# Mutating a nanobody against a molybdopterin synthase sulfur carrier subunit

The starting design is a 115-residue nanobody that sits against the strands and neighbouring loops of its target, the molybdopterin synthase sulfur carrier subunit from Aliicoccus persicus. Every structure and binding outcome here is computed, not measured.

Target sequence: MKVLLFAGLKQKVGREFIDIPVEQSLEVSALRENIEEIAPTLNGEVYMVAVNENFVRADYRVQKEDTVALIPPVSGG

Starting design: QVQLQESGGGLVQAGGSLRLSCAASGSVSSHNVRTWYRQAPGKQREWVATMWGPDLIDYASSVEGRFTLSRDNAKNTVYLQMNSLKPEDTAVYYCNLYQKGVDYWGQGTQVTVSS

Computed backbone of the complex, before any changes:
Amino acid sequence: MKVLLFAGLKQKVGREFIDIPVEQSLEVSALRENIEEIAPTLNGEVYMVAVNENFVRADYRVQKEDTVALIPPVSGG
Amino acid sequence: QVQLQESGGGLVQAGGSLRLSCAASGSVSSHNVRTWYRQAPGKQREWVATMWGPDLIDYASSVEGRFTLSRDNAKNTVYLQMNSLKPEDTAVYYCNLYQKGVDYWGQGTQVTVSS
């Protein structure tokens, strides 16, 4: 699964996206843990998770074919 | 299933402008991500700009303020307006469409900026 990084998040990681292995699905809370394990520079950063252009909560289940992005609050754009 | 066609490349003098187009045909999802990359001879491919929906647009620092992404959803087409062009912008420009876990690529369009 490709996880897109927007705005300052991209600079913190040094890439425009992160690849996360997803077999079928996982909760957003587990996705955030996997992302921050691969990209520790995101630890402690405030960001929202968007799935197929909709902001979602921690218990949302992401499918492996979904489009996912991390978006910093209020500074989109 | 998805085909991309870039157009609008060419030769231009430094300080000039070009508008690139990337038309998508086939089964295009409403959640697609549109990205421009460029590659100059002997260099690695460089990310230029990404668009996901009308409000989620991002640019590389090297082009920010000079390049503008826009789209025409009725035509499934993304545009890259390139202003204040520099010789360093000389490259083959590739459009990418990402949807449902799959990347689709165009053939590329050459942009040459003379000094």

Numbering is sequential along each chain and follows no antibody scheme.

In the binder's CDR2, Trp52 lies across target Phe6, Ala50, Asn52, Glu53 and Thr67 to Ala69, and hydrogen bonds to Glu53. Binder Leu56 rests on target Phe6 and Ile71. Binder Asp58 also meets Phe6, hydrogen bonds to the backbone of target Ala7 and forms a salt bridge with target Lys10.

From CDR1, His31 bonds to the backbone of target Asn52, and Val33 touches target Leu4. From CDR3, Tyr98 and Asp103 hold target Lys2. The framework contributes too: Tyr37 bonds to target Glu16, and Trp47 leans on target Lys10 and Glu16. This design is the first running best.

## Thr50→Ile

The first mutant carries Thr50→Ile in CDR2, and predicted binding is diminished. The threonine only grazes target Phe6, and the mutant has no reliable pose. Isoleucine may be too bulky here, or the hydroxyl may support the binder's own structure.

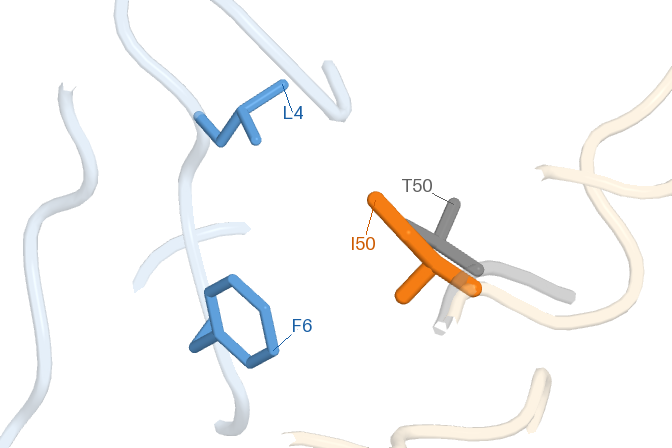
Thr50→Ile, with the old side chain in gray, the new one in orange and target Leu4 and Phe6 in blue. Throughout, dashed lines are the polar contacts of just the one model drawn; the text follows the consensus of the predictions, so the two can differ.

## Pro54→Tyr

The modelled interaction between the target and the Pro54→Tyr mutant is essentially unaffected. Neither residue makes a lasting target contact from this CDR2 position, so the aromatic ring seems to find nothing to cover. Proline stays.

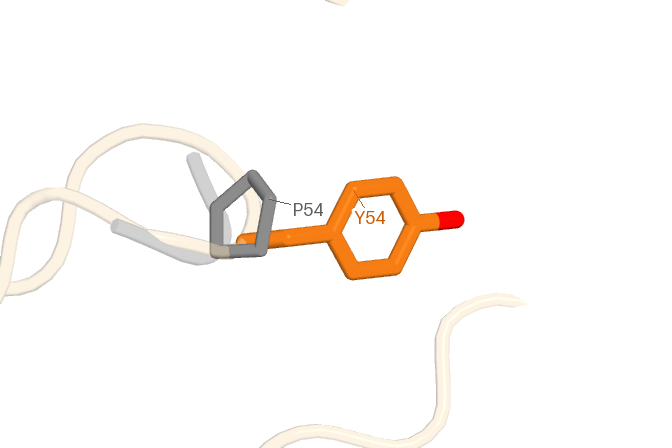
Pro54→Tyr, with no target residue close enough to draw.

## Ser30→Arg

Predicted binding after Ser30→Arg is on par with that of the running best. Serine in CDR1 only brushes target Glu53, and arginine does the same, forming no salt bridge despite its complementary charge. The mutant is set aside.

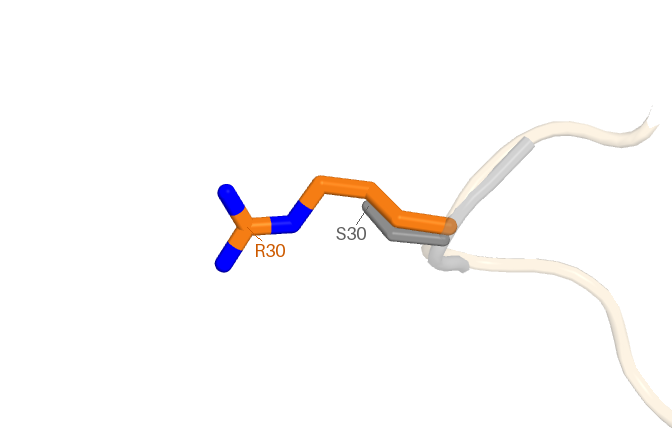
Ser30→Arg, with no target residue within drawing range.

## Asp55→Asn

Here Asp55→Asn is examined, and computed binding is about the same. Neither side chain holds the target from this CDR2 position. Elsewhere, binder Val33 and Trp52 gain contacts with target Thr67, and Trp52 trades target Phe6 for Val51. Removing the charge brings no net benefit, so aspartate remains.

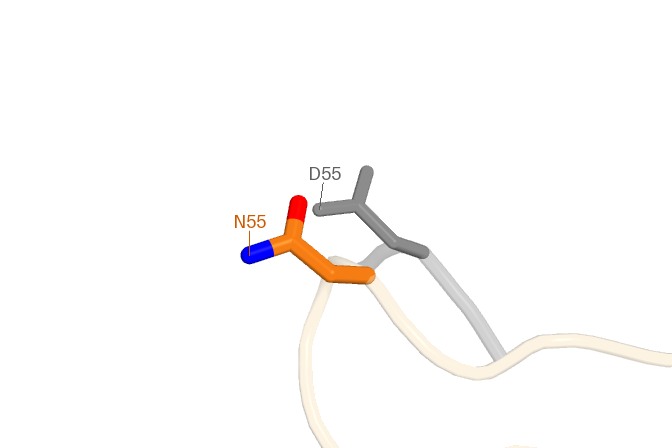
Asp55→Asn, with no target residue near enough to show.

## His31→Pro

The predicted interaction between the target and the His31→Pro mutant suffers. Histidine lies against target Asn52 and bonds to its backbone, whereas the mutant cannot be placed with confidence. Proline has no hydrogen bond donor and restricts the backbone, either of which could unsettle CDR1.

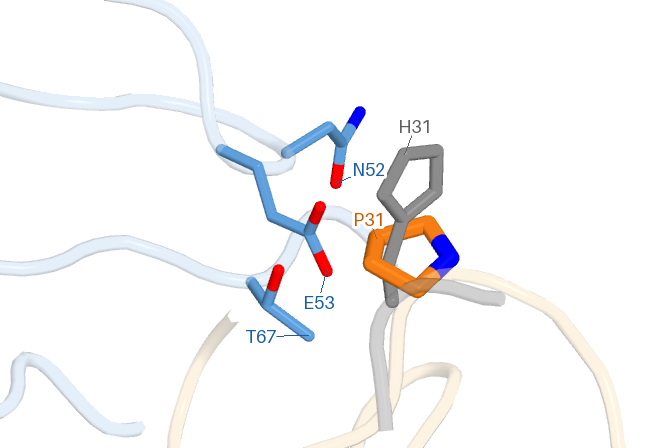
His31→Pro beside target Asn52, Glu53 and Thr67.

## Tyr98→Leu

Binding after Tyr98→Leu is predicted to be far worse than that of the running best. The CDR3 tyrosine lies along target Lys2 and hydrogen bonds to its backbone. Leucine is hydrophobic but lacks the flat ring and hydroxyl, which may be why no dependable pose emerges.

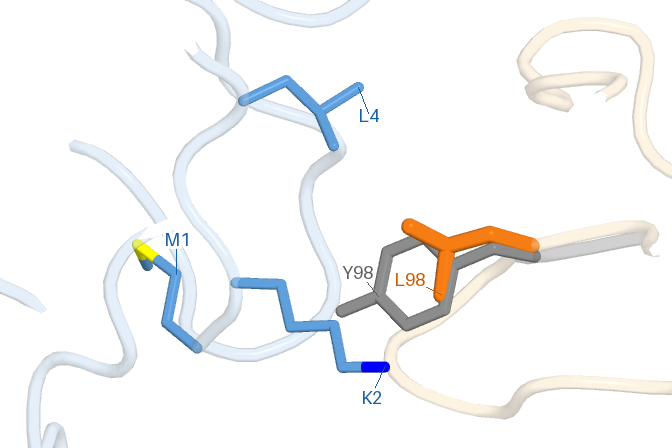
Tyr98→Leu with target Met1, Lys2 and Leu4.

## Gly53→Ile and Asp58→Ser

Here Gly53→Ile and Asp58→Ser are examined together. Predicted binding is greatly diminished, and the pose is uncertain. Binder Gly53 hardly meets target Glu53, but a branched residue could strain the CDR2 turn. Serine at 58 gives up the charge that pairs with target Lys10 and may not reach the Ala7 backbone. The loss cannot be assigned to either mutation alone, and neither is kept.

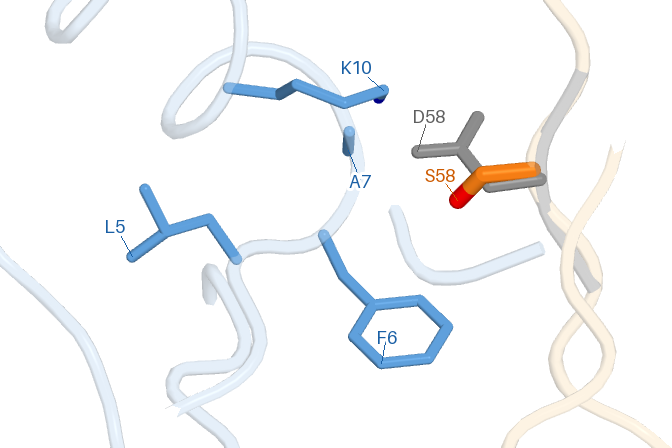
Asp58→Ser, with the mutant laid onto the earlier design's pose, near target Leu5, Phe6, Ala7 and Lys10.

## Ser30→Arg and Trp52→Leu

With Ser30→Arg and Trp52→Leu combined, the modelled interaction benefits. Arg30 still only skims target Glu53. Leu52 retains just target Thr67 from the tryptophan's broad footprint and loses the bond to Glu53. Binder Val33 gains target Thr67, binder Leu56 moves from target Phe6 to Glu53, and binder His31 loses its bond to target Asn52.

The thinner contacts do not explain the gain. Since Ser30→Arg alone is neutral, the leucine is the likelier cause, perhaps by letting CDR2 settle more easily. Both mutations enter the running best.

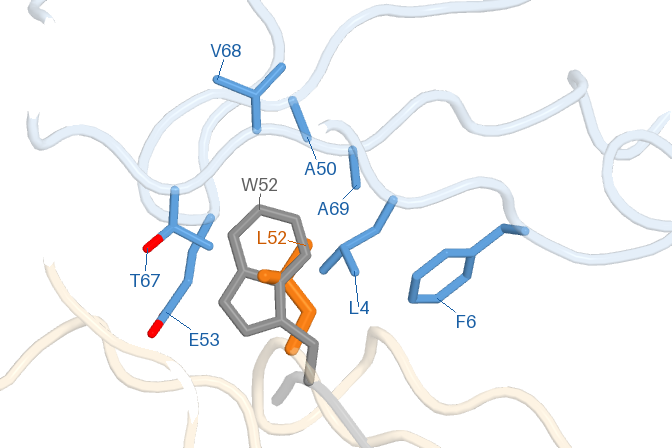
Trp52→Leu among target Leu4, Phe6, Ala50, Glu53, Thr67, Val68 and Ala69.

## Tyr98→Asn

Computed binding after Tyr98→Asn is far worse than that of the running best, and the mutant finds no convincing pose. Asparagine can hydrogen bond, but it is probably too short to reach the backbone of target Lys2 or cover its side chain as tyrosine does.

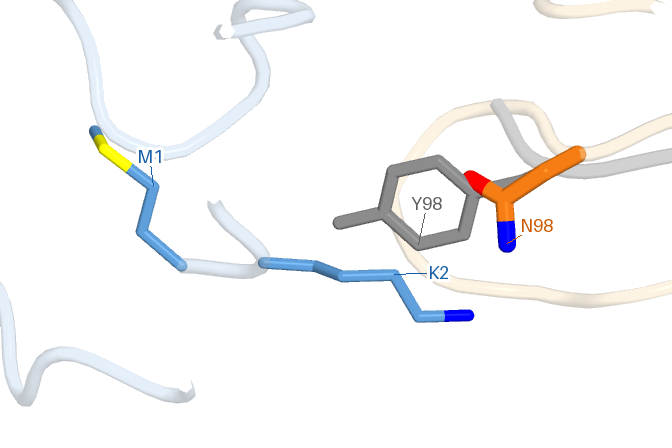
Tyr98→Asn next to target Met1 and Lys2.

## Tyr98→Asp

This mutant carries Tyr98→Asp, and predicted binding is diminished. Aspartate forms a salt bridge with target Lys2 in place of the tyrosine's packing and backbone bond, while binder Leu56 picks up target Phe55. The charge pair appears a poor exchange, possibly because binder Asp103 already pairs with that lysine.

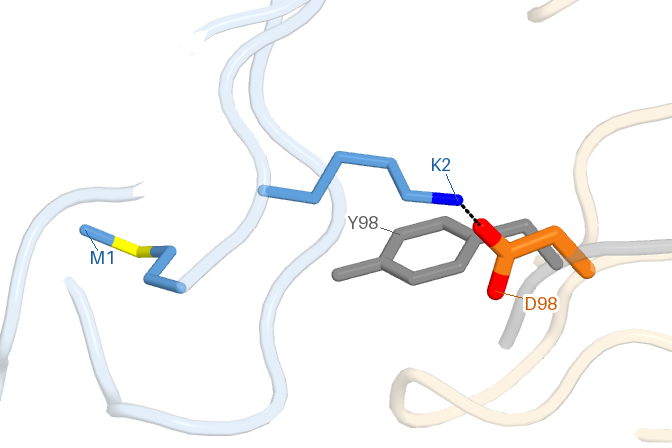
Tyr98→Asp with target Met1 and Lys2.

## Tyr98→Lys

The modelled interaction between the target and the Tyr98→Lys mutant suffers badly. No trustworthy pose replaces the tyrosine's hold on target Lys2. Besides removing the ring, the mutation puts a positive charge near that lysine, so repulsion may contribute.

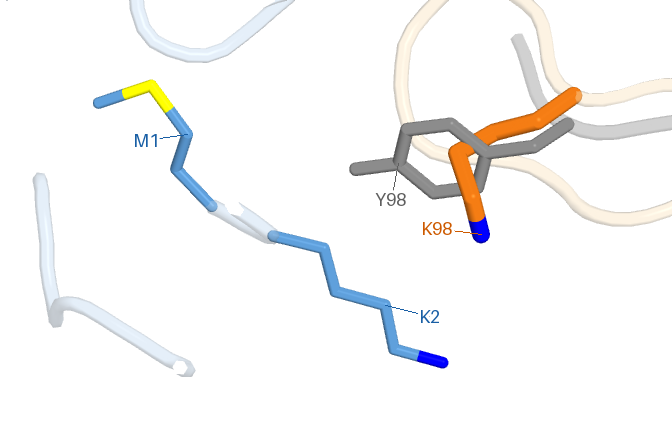
Tyr98→Lys near target Met1 and Lys2.

## Leu56→Phe

Predicted binding after Leu56→Phe is better than that of the running best. Leucine touches target Glu53 and Ile71; phenylalanine keeps both and extends to target Phe6 and Phe55. The larger ring plausibly suits this aromatic, hydrophobic patch. Binder His31 also gains a hydrogen bond to target Glu53 and binder Leu52 comes against it, while binder Val33 leaves target Thr67. Phe56 is carried forward.

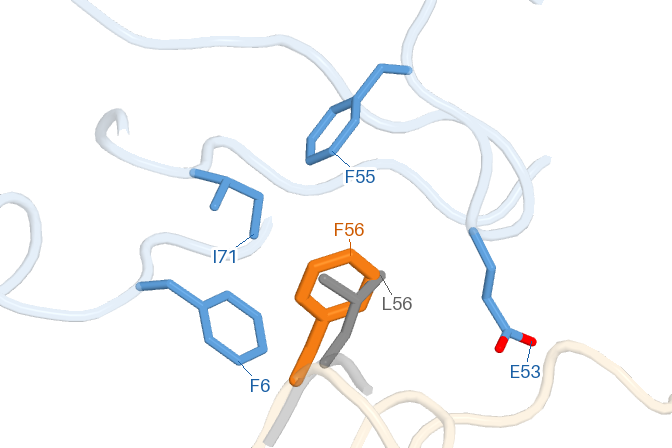
Leu56→Phe among target Phe6, Glu53, Phe55 and Ile71.

## Ile57→Pro

Here Ile57→Pro is examined, and computed binding is diminished. Isoleucine scarcely reaches target Phe6 and proline has no stable contact, but the neighbours shift. Binder Phe56 loses target Phe6, binder Leu52 swaps target Thr67 for Phe6, and binder His31 loses its bond to target Glu53. Proline probably distorts the backbone that positions CDR2.

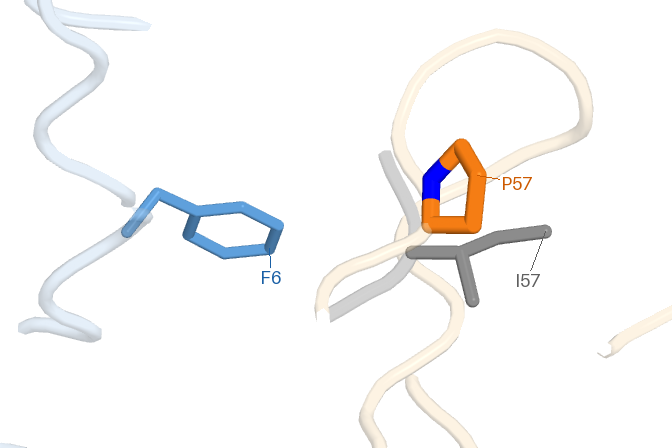
Ile57→Pro beside target Phe6.

## Tyr98→Phe

The predicted interaction between the target and the Tyr98→Phe mutant suffers. The ring still lies against target Lys2, but the hydrogen bond to its backbone is gone. Since the two residues differ only by a hydroxyl, this suggests that the bond matters in its own right.

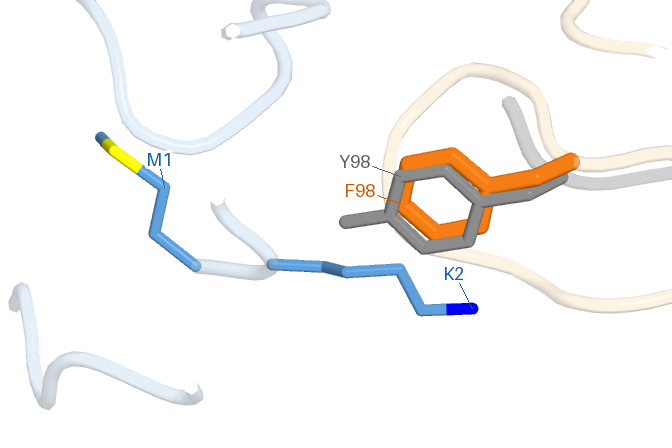
Tyr98→Phe alongside target Met1 and Lys2.

## Phe56→Val

Binding after Phe56→Val is expected to be far worse than that of the running best. Valine keeps target Phe6 and Ile71 but loses Glu53 and Phe55. The bonds from binder His31 to target Glu53 and from binder Tyr37 to target Glu16 also disappear. A small side chain seems to underfill the patch and loosen the wider interface.

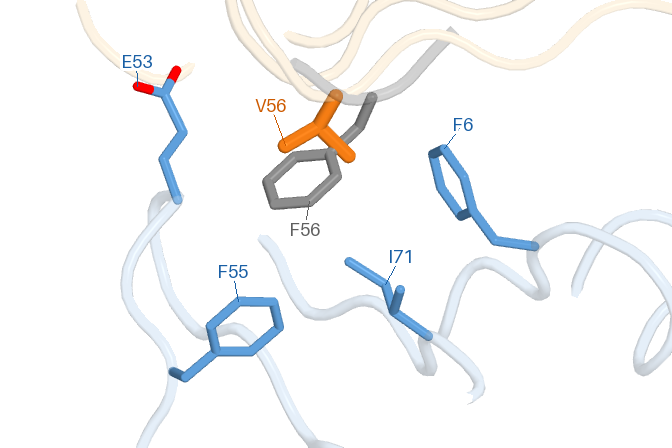
Phe56→Val with target Phe6, Glu53, Phe55 and Ile71.

## Tyr98→Glu

Here the mutation is Tyr98→Glu, and predicted binding is sharply diminished. Glutamate could in principle pair with target Lys2, as aspartate does, yet the mutant has no settled pose. Opposite charge again seems unable to replace the ring and its hydroxyl.

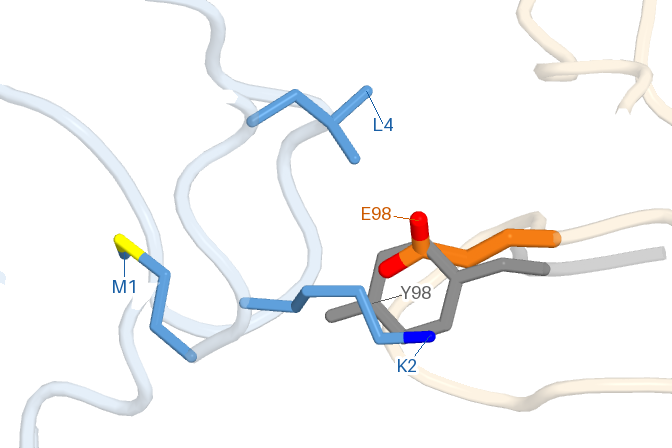
Tyr98→Glu near target Met1, Lys2 and Leu4.

## Ile57→Leu

The computed interaction between the target and the Ile57→Leu mutant benefits. Both residues only graze target Phe6, so the contacts do not explain the result. Moving the side chain's branch away from the backbone may ease the local conformation. Leu57 joins the running best.

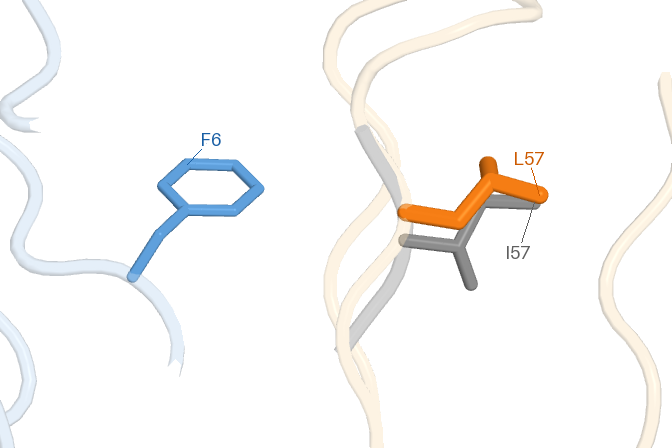
Ile57→Leu next to target Phe6.

## Pro54→Tyr on the updated CDR2

Predicted binding after Pro54→Tyr is now better than that of the running best. Tyrosine, like the proline it replaces, makes only glancing contact with target Glu53, so no new contact accounts for the gain. The same mutation is neutral in the starting design, which suggests that releasing the proline's constraint helps only in the altered loop. Tyr54 is kept.

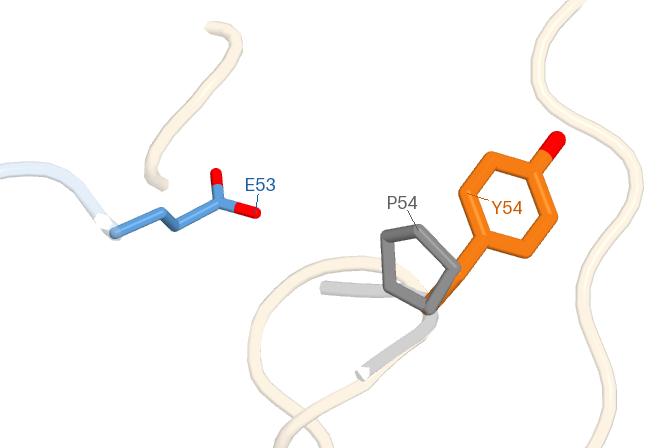
Pro54→Tyr beside target Glu53.

## Asp55→Ser

Here Asp55→Ser is examined, and predicted binding is enhanced. Aspartate has no lasting target contact, whereas serine sits against target Glu53 and hydrogen bonds to it through both side chain and backbone. The backbone of binder Tyr54 bonds to Glu53 as well. Binder Leu52 gains target Phe6, and binder Phe56 exchanges target Glu53 for Ala50.

A small, neutral hydroxyl residue probably lets the loop close around a carboxylate that aspartate would repel. Asparagine's lack of effect hints that removing the charge is not enough, although that mutant has a different background. Ser55 is carried forward.

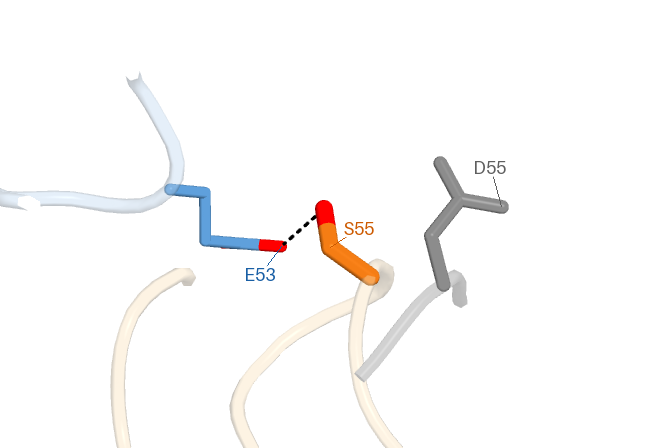
Asp55→Ser with target Glu53.

## The final design

The best design overall carries Ser30→Arg, Trp52→Leu, Pro54→Tyr, Asp55→Ser, Leu56→Phe and Ile57→Leu. Its predicted binding is far better than that of the starting design, and its interface is modelled with confidence.

Final sequence: QVQLQESGGGLVQAGGSLRLSCAASGSVSRHNVRTWYRQAPGKQREWVATMLGYSFLDYASSVEGRFTLSRDNAKNTVYLQMNSLKPEDTAVYYCNLYQKGVDYWGQGTQVTVSS

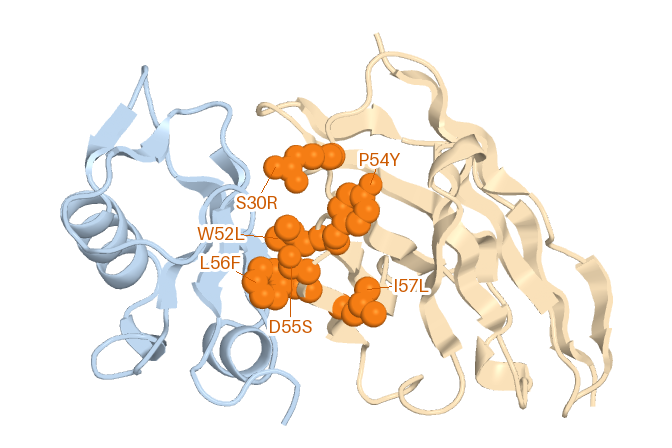
The whole final complex, with the target in pale blue, the binder in pale orange and the side chains that differ from the start as orange spheres.

## What this target wants from a binder

The predictions favor an aromatic ring at binder position 56, covering target Phe6, Ala50, Phe55 and Ile71, with phenylalanine ahead of both leucine and valine. Bulk is not favored everywhere: the design with leucine at 52, introduced alongside Arg30, outperforms the one with tryptophan.

Around target Glu53, they favor hydrogen bond donors, supplied by binder His31, Ser55 and the backbone at 54 and 55. At target Lys2, they favor binder Tyr98, whose pairing of ring and hydroxyl is matched by no replacement tried. The final model also retains salt bridges from binder Asp103 to target Lys2 and from binder Asp58 to target Lys10, with framework Tyr37 and Trp47 against target Glu16, though no mutant isolates these contributions.

The predictions argue against proline at binder positions 31 and 57, isoleucine at 50, valine at 56, replacing Tyr98, and combining Gly53→Ile with Asp58→Ser. They also favor Leu57 and Tyr54, whose side chains hardly meet the target, so such positions are worth revisiting once their neighbours have changed.